Side-chain replacements in a nanobody directed at a MaoC-like domain-containing protein

The binder covers a largely helical surface, with adjoining loops, on a MaoC-like domain-containing protein from Chloroflexota. Charged and polar side chains lie there among prolines and other nonpolar residues. Every structure described here, and every effect on binding, is computed by a predictive model rather than measured.

Target sequence: MTIIKEIGDKLPELHKQVTQEQIERYAHASGDFNPIHLDPEFAKLSSFGRIVAHGMLILSFLSEMLTTSFGQSWLENGRLKVRFRSPVHPDDVVTAFGSVTKVTDTDKGHHVACVIGCRNQNGEVVISGEASLYPNSE

Starting nanobody sequence: QVQLVESGGGLVQPGRSLRLSCAASGYSVSRYAMAWYRQAPGKQRELVASIFRTGLIAYADSVKGRFTISRDNGKNTVYLQMNSLKPEDTAVYYCNVIGHNYWGQGTQVTVSS

Structure prediction before any mutation:
């Protein structure tokens, strides 16, 4: 049984290839049809120069990693604070990562804080942030 | 200059079919995303069907299994085949280039017994 409970413990990394079809599925599901995500000619003229994925699509990879790491406790009481650092483009490979930075005993139970983020295939940080929760006592 | 011209609307009985067409100019229907929206009186405009650049197709739940979106690159035209029409489908139907403010004038579909 792998339990993430000590300072320095690493969360299992999650690797995702971002495709244009995935971006389109997210656009439909979310209703976010901004042409920066869908129209290559519009994106070419933008400051990004290329289509970019929705920030919330990329954030979902962090949510998936945290759910995989902490299970139902993440869903029930997780807290997440992030900053978007760099764009993600179609066909990028995004890696979600994190490690435990603080463990505290409180009157509500055992509290864990993590530094987390996403990086692309070139090692550029896409998302940086922090996560915290009260994981199950195992 | 992008122009979209919808056609094919009309008055039909419940259970019947209609095919709507959206003829485009100044914009290639095969390279970008296209959608059909509808607006019934007193209601907000709602997305009905989408066809995306990758070929991904999506439908509103209320029309799945009854409506089919398609495109004909040779005619630069997007279609909405509407089968098993219901009174609830009564609306003005609009063609749109997804993510852009390019709309046609709309075509009225009325389903009434």
């Amino acid at each position: 049984m792998t339990i993430i409970k000590e300072i320095g413990d690493k969360l299992p990394e999650l690797h995702k290839q971002v495709t244009q079809e995935q971006i389109e599925r997210y656009a439909h599901a979310s209703g976010d049809f901004n042409p920066i995500h869908l129209d290559p000619e519009f994106a070419k003229l933008s400051s990004f120069g290329r289509i970019v994925a929705h920030g919330m699509l990329i954030l979902s990879f962090l949510s998936e990693m945290l759910t995989t790491s902490f299970g139902q406790s993440w869903l029930e009481n997780g807290r997440l604070k992030v900053r978007f650092r760099s764009p993600v483009h179609p066909d990028d490979v995004v890696t979600a990562f994190g490690s435990v930075t603080k463990v505290t005993d409180t009157d509500k139970g055992h509290h864990v804080a993590c530094v987390i983020g996403c990086r692309n295939q070139n090692g550029e940080v896409v998302i940086s942030g922090e996560a915290s929760l009260y994981p199950n006592s195992e | 200059q992008v122009q979209l011209v919808e056609s094919g609307g009309g008055l039909v009985q419940p259970g019947r079919s209609l095919r709507l067409s959206c003829a485009a100019s100044g914009y290639s229907v095969s390279r970008y995303a296209m959608a059909w929206y509808r607006q019934a009186p007193g209601k907000q405009r709602e997305l009905v069907a989408s066809i995306f650049r990758t070929g991904l197709i999506a439908y509103a739940d209320s029309v799945k299994g009854r409506f089919t979106i398609s495109r004909d690159n040779g005619k630069n035209t997007v279609y909405l085949q509407m089968n098993s029409l219901k009174p609830e489908d009564t609306a003005v139907y609009y063609c749109n280039v997804i993510g852009h403010n390019y709309w046609g004038q709309g075509t009225q579909v009325t389903v009434s017994s």

Residues are numbered sequentially along each chain, not by an antibody scheme. In the starting model, the binder's CDR2 lies over target residues Gln20 to His28 and reaches target Phe33 and Pro40, while CDR3 meets target Phe33, Pro35, Asp39 and Phe42. Below, residues belong to the binder unless assigned to the target. Each variant is compared with the parent sequence, meaning the best design up to that point.

(1) The first variant changes histidine 100 to tyrosine in CDR3. His100 rests against target Pro35 and Phe42 and forms a hydrogen bond with target Asp39. In the prediction, the replacement seems not to matter for binding, and the parent sequence stands. Tyr100 keeps the Pro35 contact and the hydrogen bond but leaves Phe42. Elsewhere, Arg31 gains a salt bridge with target Asp39 and Tyr32 meets target Leu38. Both histidine and tyrosine offer a ring and a hydrogen-bond donor, which may explain their equivalence.

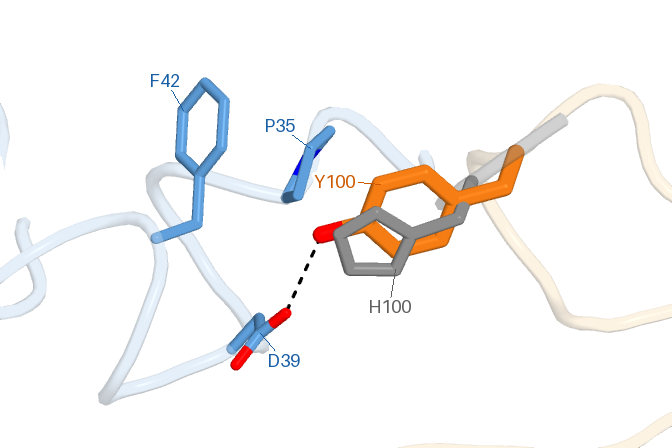
Histidine 100 to tyrosine beside target Pro35, Asp39 and Phe42, with the old side chain gray, the new one orange and target residues blue. Dashes in these pictures mark polar contacts in a single prediction; some don't hold up in repeat predictions, and the text doesn't count them.

(2) This variant combines tyrosine 32 to glutamine in CDR1 with arginine 53 to tyrosine in CDR2. Tyr32 lies against target Asp39, and Arg53 against target Pro40. Predicted binding after the two replacements is weaker, and neither is kept. Gln32 only grazes target Asp39 and Glu41, while Tyr53 spreads across target Gln20, Pro40 and Ile51. Tyr27 gains a hydrogen bond to target Asp39, but Phe52 withdraws from target His28 and Phe33. Poorer aromatic packing may outweigh the gains, although the two replacements cannot be judged separately.

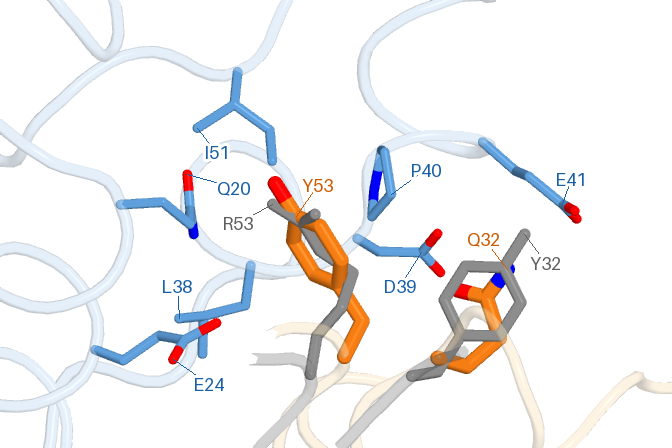
Tyrosine 32 to glutamine and arginine 53 to tyrosine, with target residues including Gln20, Asp39, Pro40 and Ile51.

(3) In CDR3, isoleucine 98 to leucine alters a side chain that contacts target Phe33. Were the binder to take on this replacement, the expected result would be an improvement in binding, so the variant becomes the parent sequence. Leu98 contacts the same ring, and Tyr27 gains a hydrogen bond to target Asp39. Leucine is as large as isoleucine but branches farther from the backbone, which may let it settle more comfortably against the phenylalanine.

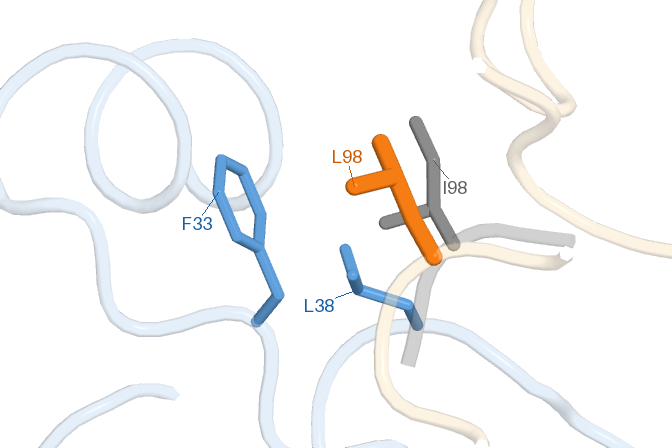
Isoleucine 98 to leucine, with target Phe33 and Leu38.

(4) The next replacement is arginine 53 to histidine. In the current parent sequence, Arg53 lies along target Gln20 and Pro40 and is hydrogen-bonded to Gln20. The change sharply lowers predicted affinity and is discarded. His53 makes only a glancing contact with target Glu24. Phe52 loses target His28 and Phe33, and Tyr27 loses its hydrogen bond. A new salt bridge from Arg31 to target Asp39 and a contact between Tyr32 and target Leu38 do not compensate. Histidine probably lacks the reach to span Gln20 and Pro40.

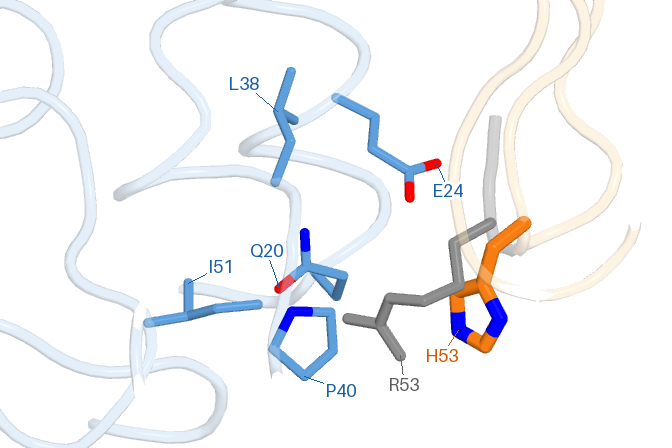
Arginine 53 to histidine, with target residues including Gln20, Glu24 and Pro40.

(5) Glycine 99 to aspartate adds a side chain at a CDR3 position that only brushes target Phe33 and Pro35. According to the prediction, this makes the binder much worse at holding the target, and glycine stays. Asp99 has just a faint contact with Phe33. His100 loses target Phe42, and Arg31 pairs with target Asp39 while the Tyr27 hydrogen bond disappears. A carboxylate is a poor match for these nonpolar neighbours, and the loop may also need a backbone shape that glycine adopts most easily.

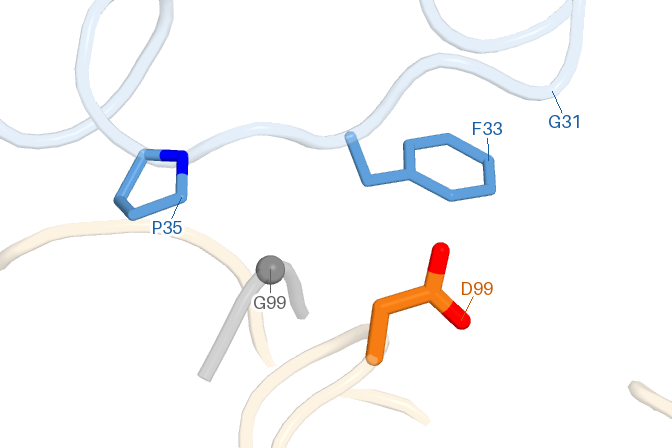
Glycine 99 to aspartate, with target Gly31, Phe33 and Pro35.

(6) Phenylalanine 52 to tryptophan enlarges a CDR2 ring that sits among target Glu24, His28, Phe33 and Leu38. The computed result is a large setback, and the variant is set aside. Trp52 keeps those partners and adds target Ala27. However, framework Leu47 leaves target Phe33, His100 leaves target Pro35, and Tyr27 no longer bonds to target Asp39. The larger ring appears to gain local contact at the cost of the fit elsewhere.

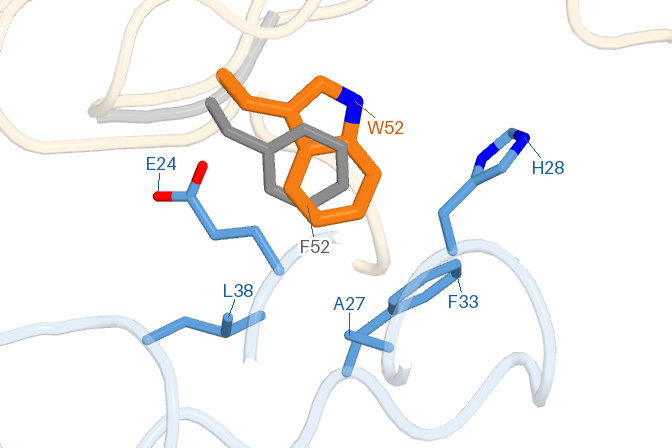
Phenylalanine 52 to tryptophan, with target Glu24, Ala27, His28, Phe33 and Leu38.

(7) Serine 50 to alanine in CDR2 is paired with glycine 99 to threonine. Ser50 has no persistent contact with the target, and Gly99 lightly meets target Phe33 and Pro35. In the model, the pair seems to hurt binding severely, and it is dropped. No reliable bound arrangement emerges, so new contacts cannot be assigned. Difficulty accommodating a side chain at position 99 would agree with variant 5, but an effect of Ala50 cannot be excluded.

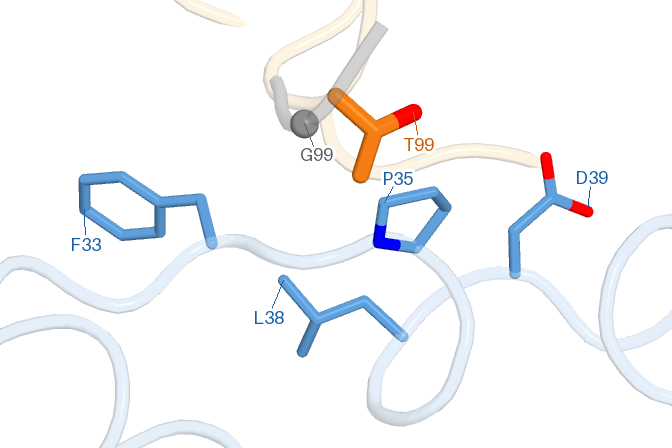
Glycine 99 to threonine, with target Phe33, Pro35, Leu38 and Asp39.

(8) Serine 28 to proline changes a CDR1 residue that makes no lasting contact with the target. Predicted binding after this replacement is stronger, and the variant becomes the parent sequence. Pro28 also stays clear of the target, so contacts do not explain the gain. Proline restricts the backbone and might steady CDR1 in a useful conformation.

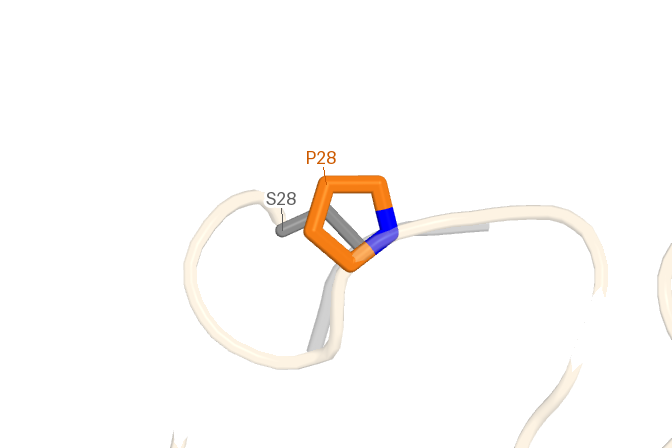
Serine 28 to proline, with no target residue close enough to be drawn.

(9) Arginine 31 to serine in CDR1 accompanies alanine 58 to phenylalanine in CDR2. Arg31 skims target Pro40 and Glu41, and Ala58 contacts target His28. With both replacements, the binder would be expected to bind better, and both are carried forward in the parent sequence. Ser31 retains a faint contact with Pro40, while Phe58 covers target Arg25 as well as His28. An aromatic ring can lie favorably against both arginine and histidine, which is a plausible source of the gain. Removing the long, flexible Arg31 may also contribute, since neither replacement is tested alone.

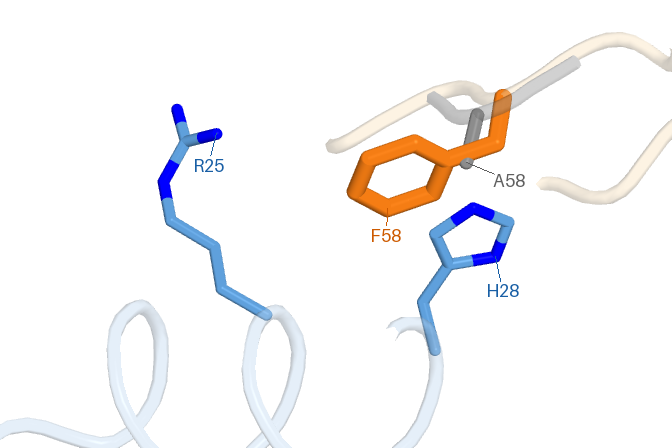
Alanine 58 to phenylalanine, with target Arg25 and His28.

(10) Leucine 98 to phenylalanine and glycine 99 to leucine enlarge neighbouring CDR3 residues. Leu98 rests on target Phe33, and Gly99 lies at the fringe of target Phe33 and Pro35. Together the replacements greatly lower computed affinity, leaving the parent sequence unchanged. Phe98 keeps its contact with Phe33, and Leu99 presses against Phe33 and Pro35. His100, however, loses both Pro35 and its hydrogen bond to target Asp39. The added bulk, from either position or both, probably displaces the histidine.

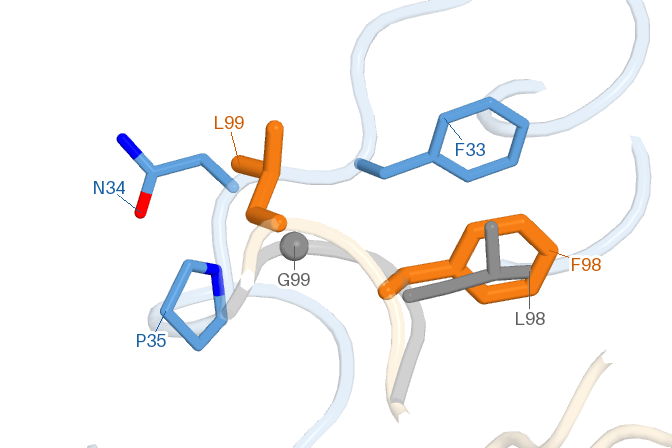
Leucine 98 to phenylalanine and glycine 99 to leucine, with target Phe33, Asn34 and Pro35.

(11) Here arginine 53 to glutamine is combined with glycine 99 to isoleucine. Arg53 spans target Gln20 and Pro40, while Gly99 is marginally in contact with target Phe33 and Pro35. The prediction makes this binder far worse at holding the target, and neither replacement is retained. Gln53 gives up the arginine's contacts and forms a hydrogen bond to the backbone of target Leu38. Ile99 lies against target Pro35, Leu38 and Asp39, and His100 loses Pro35. Either change could be responsible, as both positions are sensitive when altered alone.

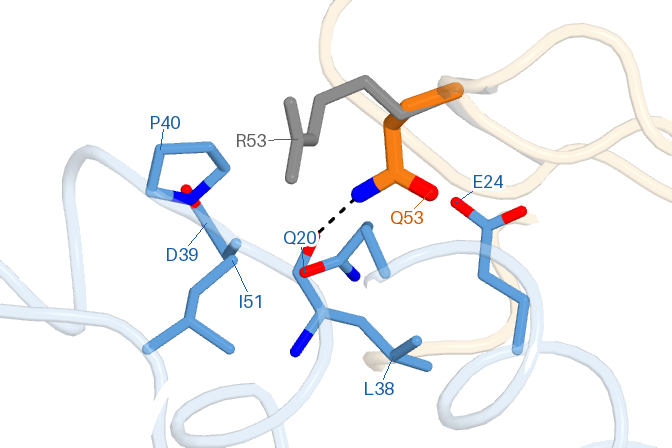
Arginine 53 to glutamine, with target residues including Gln20, Leu38 and Pro40.

(12) Threonine 54 to arginine in CDR2 is introduced with leucine 98 to isoleucine. Thr54 contacts target Gln20 and Glu24 and forms hydrogen bonds to Glu24 through its backbone and side chain, while Leu98 meets target Phe33. The predicted outcome is a major setback, and the variant is discarded. The model cannot place this binder on the target with confidence. Ile98 reverses the gain of variant 3 but allows a bound arrangement in the starting design, so suspicion falls mainly on Arg54. Despite its complementary charge, arginine probably cannot reproduce the close fit of threonine against Glu24.

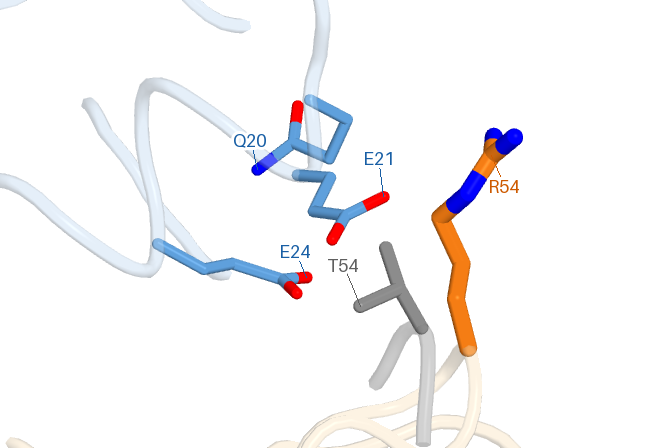
Threonine 54 to arginine, with target Gln20, Glu21 and Glu24.

(13) Phenylalanine 52 to tyrosine adds a hydroxyl to a ring that now contacts target Glu24, His28 and Leu38. This seems to make little difference to modelled binding, and phenylalanine remains. Tyr52 keeps Glu24 and Leu38 but loses His28. Taken with variant 6, this suggests that the site accepts a six-membered ring more readily than the broader ring system of tryptophan.

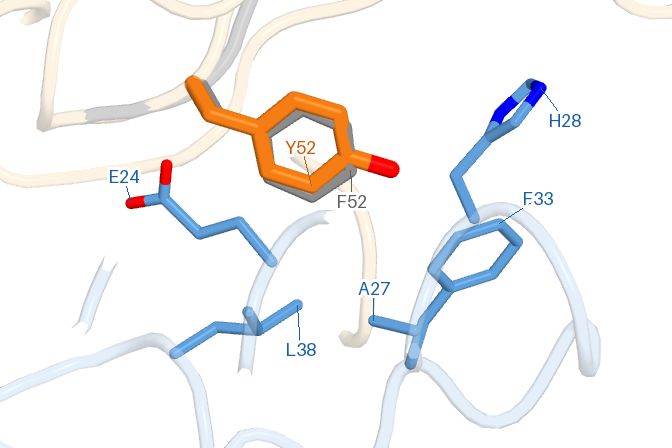
Phenylalanine 52 to tyrosine, with target residues including Glu24, His28 and Leu38.

(14) Leucine 56 to phenylalanine changes a CDR2 residue lying across target Glu24 and Arg25. Computed binding after the replacement is weaker, so leucine stays. Phe56 extends to target His28 while keeping the leucine's partners, and Thr54 gains a contact with target Glu21, but Phe58 loses Arg25. The two phenylalanines may compete for the same stretch of helix.

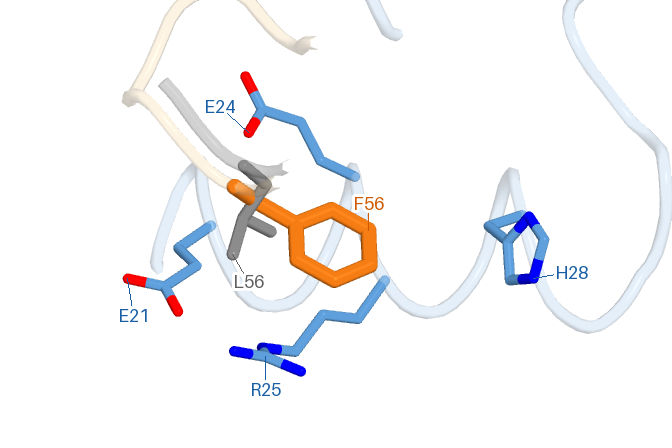
Leucine 56 to phenylalanine, with target Glu21, Glu24, Arg25 and His28.

(15) Histidine 100 to tyrosine returns, now in the current parent sequence, where His100 contacts target Pro35 and bonds to target Asp39. Were the binder to adopt it, the predicted result would be essentially no change in binding, and it is not carried forward. Tyr100 preserves both interactions and also rests against Asp39. As in variant 1, either polar ring appears to serve.

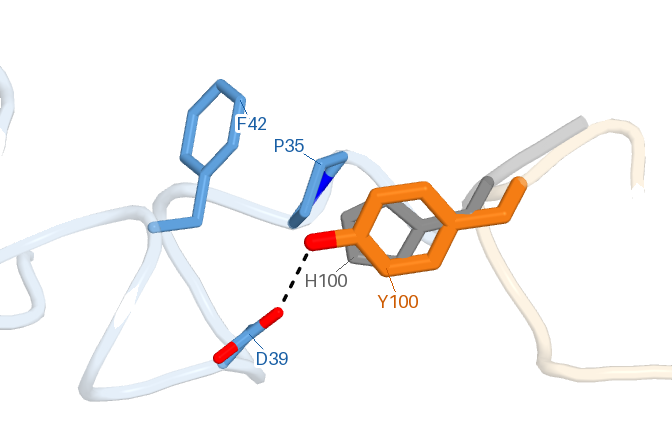
Histidine 100 to tyrosine, with target Pro35, Asp39 and Phe42.

(16) Phenylalanine 58 to tryptophan enlarges the ring that covers target Arg25 and His28. The replacement lowers predicted affinity substantially and is dropped. Trp58 keeps His28 but loses Arg25. The bulkier ring may be unable to lie against both side chains at once, although that lost contact may not account for the whole decline.

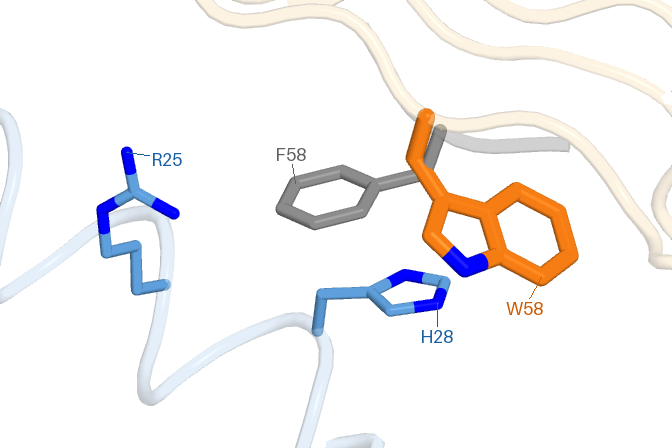
Phenylalanine 58 to tryptophan, with target Arg25 and His28.

(17) Phenylalanine 52 to glutamine is paired with arginine 53 to alanine. Phe52 sits against target Glu24, His28 and Leu38, and Arg53 against target Gln20 and Pro40. According to the prediction, the pair leaves the binder much less able to hold the target, and the parent sequence stands. No dependable model of the complex results. Losing an aromatic ring and a long side chain together probably removes much of the support for CDR2, though their separate contributions are unresolved.

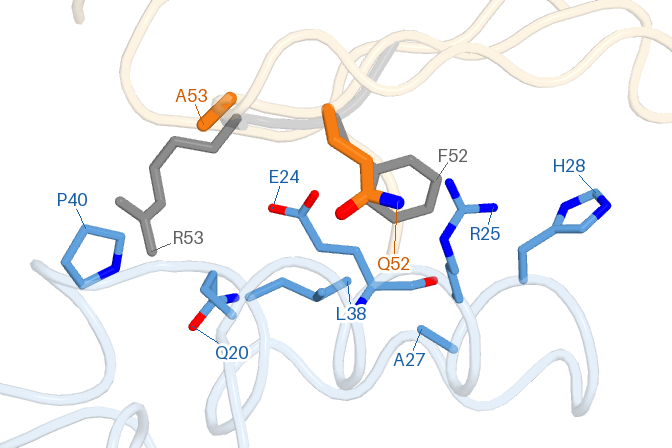
Phenylalanine 52 to glutamine and arginine 53 to alanine, laid onto the parent's pose, with target residues including Gln20, Glu24, His28, Leu38 and Pro40.

(18) Tyrosine 27 to tryptophan alters a CDR1 residue with no consistent target contact in the current parent sequence. The computed change is neutral, and tyrosine is kept. Trp27 likewise forms no stable contact, which probably explains why the larger ring is tolerated.

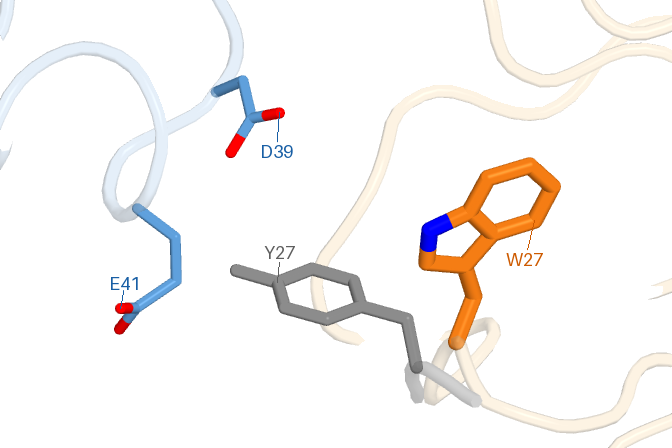
Tyrosine 27 to tryptophan, with target Asp39 and Glu41.

The best design overall is variant 9, which carries isoleucine 98 to leucine, serine 28 to proline, arginine 31 to serine and alanine 58 to phenylalanine. It is predicted to bind far better than the starting nanobody, and its interface is modelled with confidence.

Final sequence: QVQLVESGGGLVQPGRSLRLSCAASGYPVSSYAMAWYRQAPGKQRELVASIFRTGLIFYADSVKGRFTISRDNGKNTVYLQMNSLKPEDTAVYYCNVLGHNYWGQGTQVTVSS

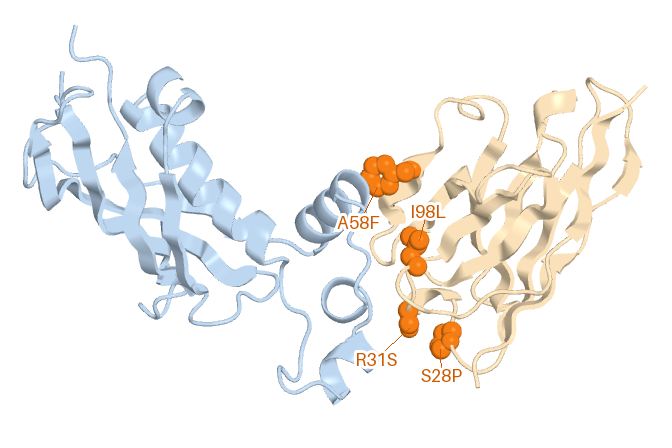
The whole final complex, with the target pale blue, the binder pale orange and the side chains that differ from the start as orange spheres.

For this target, the predictions favor a closely fitted CDR2 along the helical face from target Gln20 to His28. They favor phenylalanine or tyrosine at binder position 52 against target Glu24 and Leu38, and the long arginine at 53 across target Gln20 and Pro40. The best model also has a small hydrogen-bonding threonine at 54 for target Glu24, leucine at 56 over target Glu24 and Arg25, and phenylalanine at 58 over target Arg25 and His28. In CDR3, the preference is for leucine at 98 against target Phe33, glycine at 99, and histidine or tyrosine at 100 to cover target Pro35 and bond to target Asp39. In CDR1, Tyr32 remains against target Asp39, Pro28 is favored without direct contact, and Ser31 is supported only together with Phe58.

The predictions argue against tryptophan at 52 or 58, phenylalanine at 56 and histidine at 53. Every variant that replaces Arg53, Thr54 or Gly99 fares worse, although most of these carry a second change. Added bulk is favored only where it leaves the neighbouring contacts in place.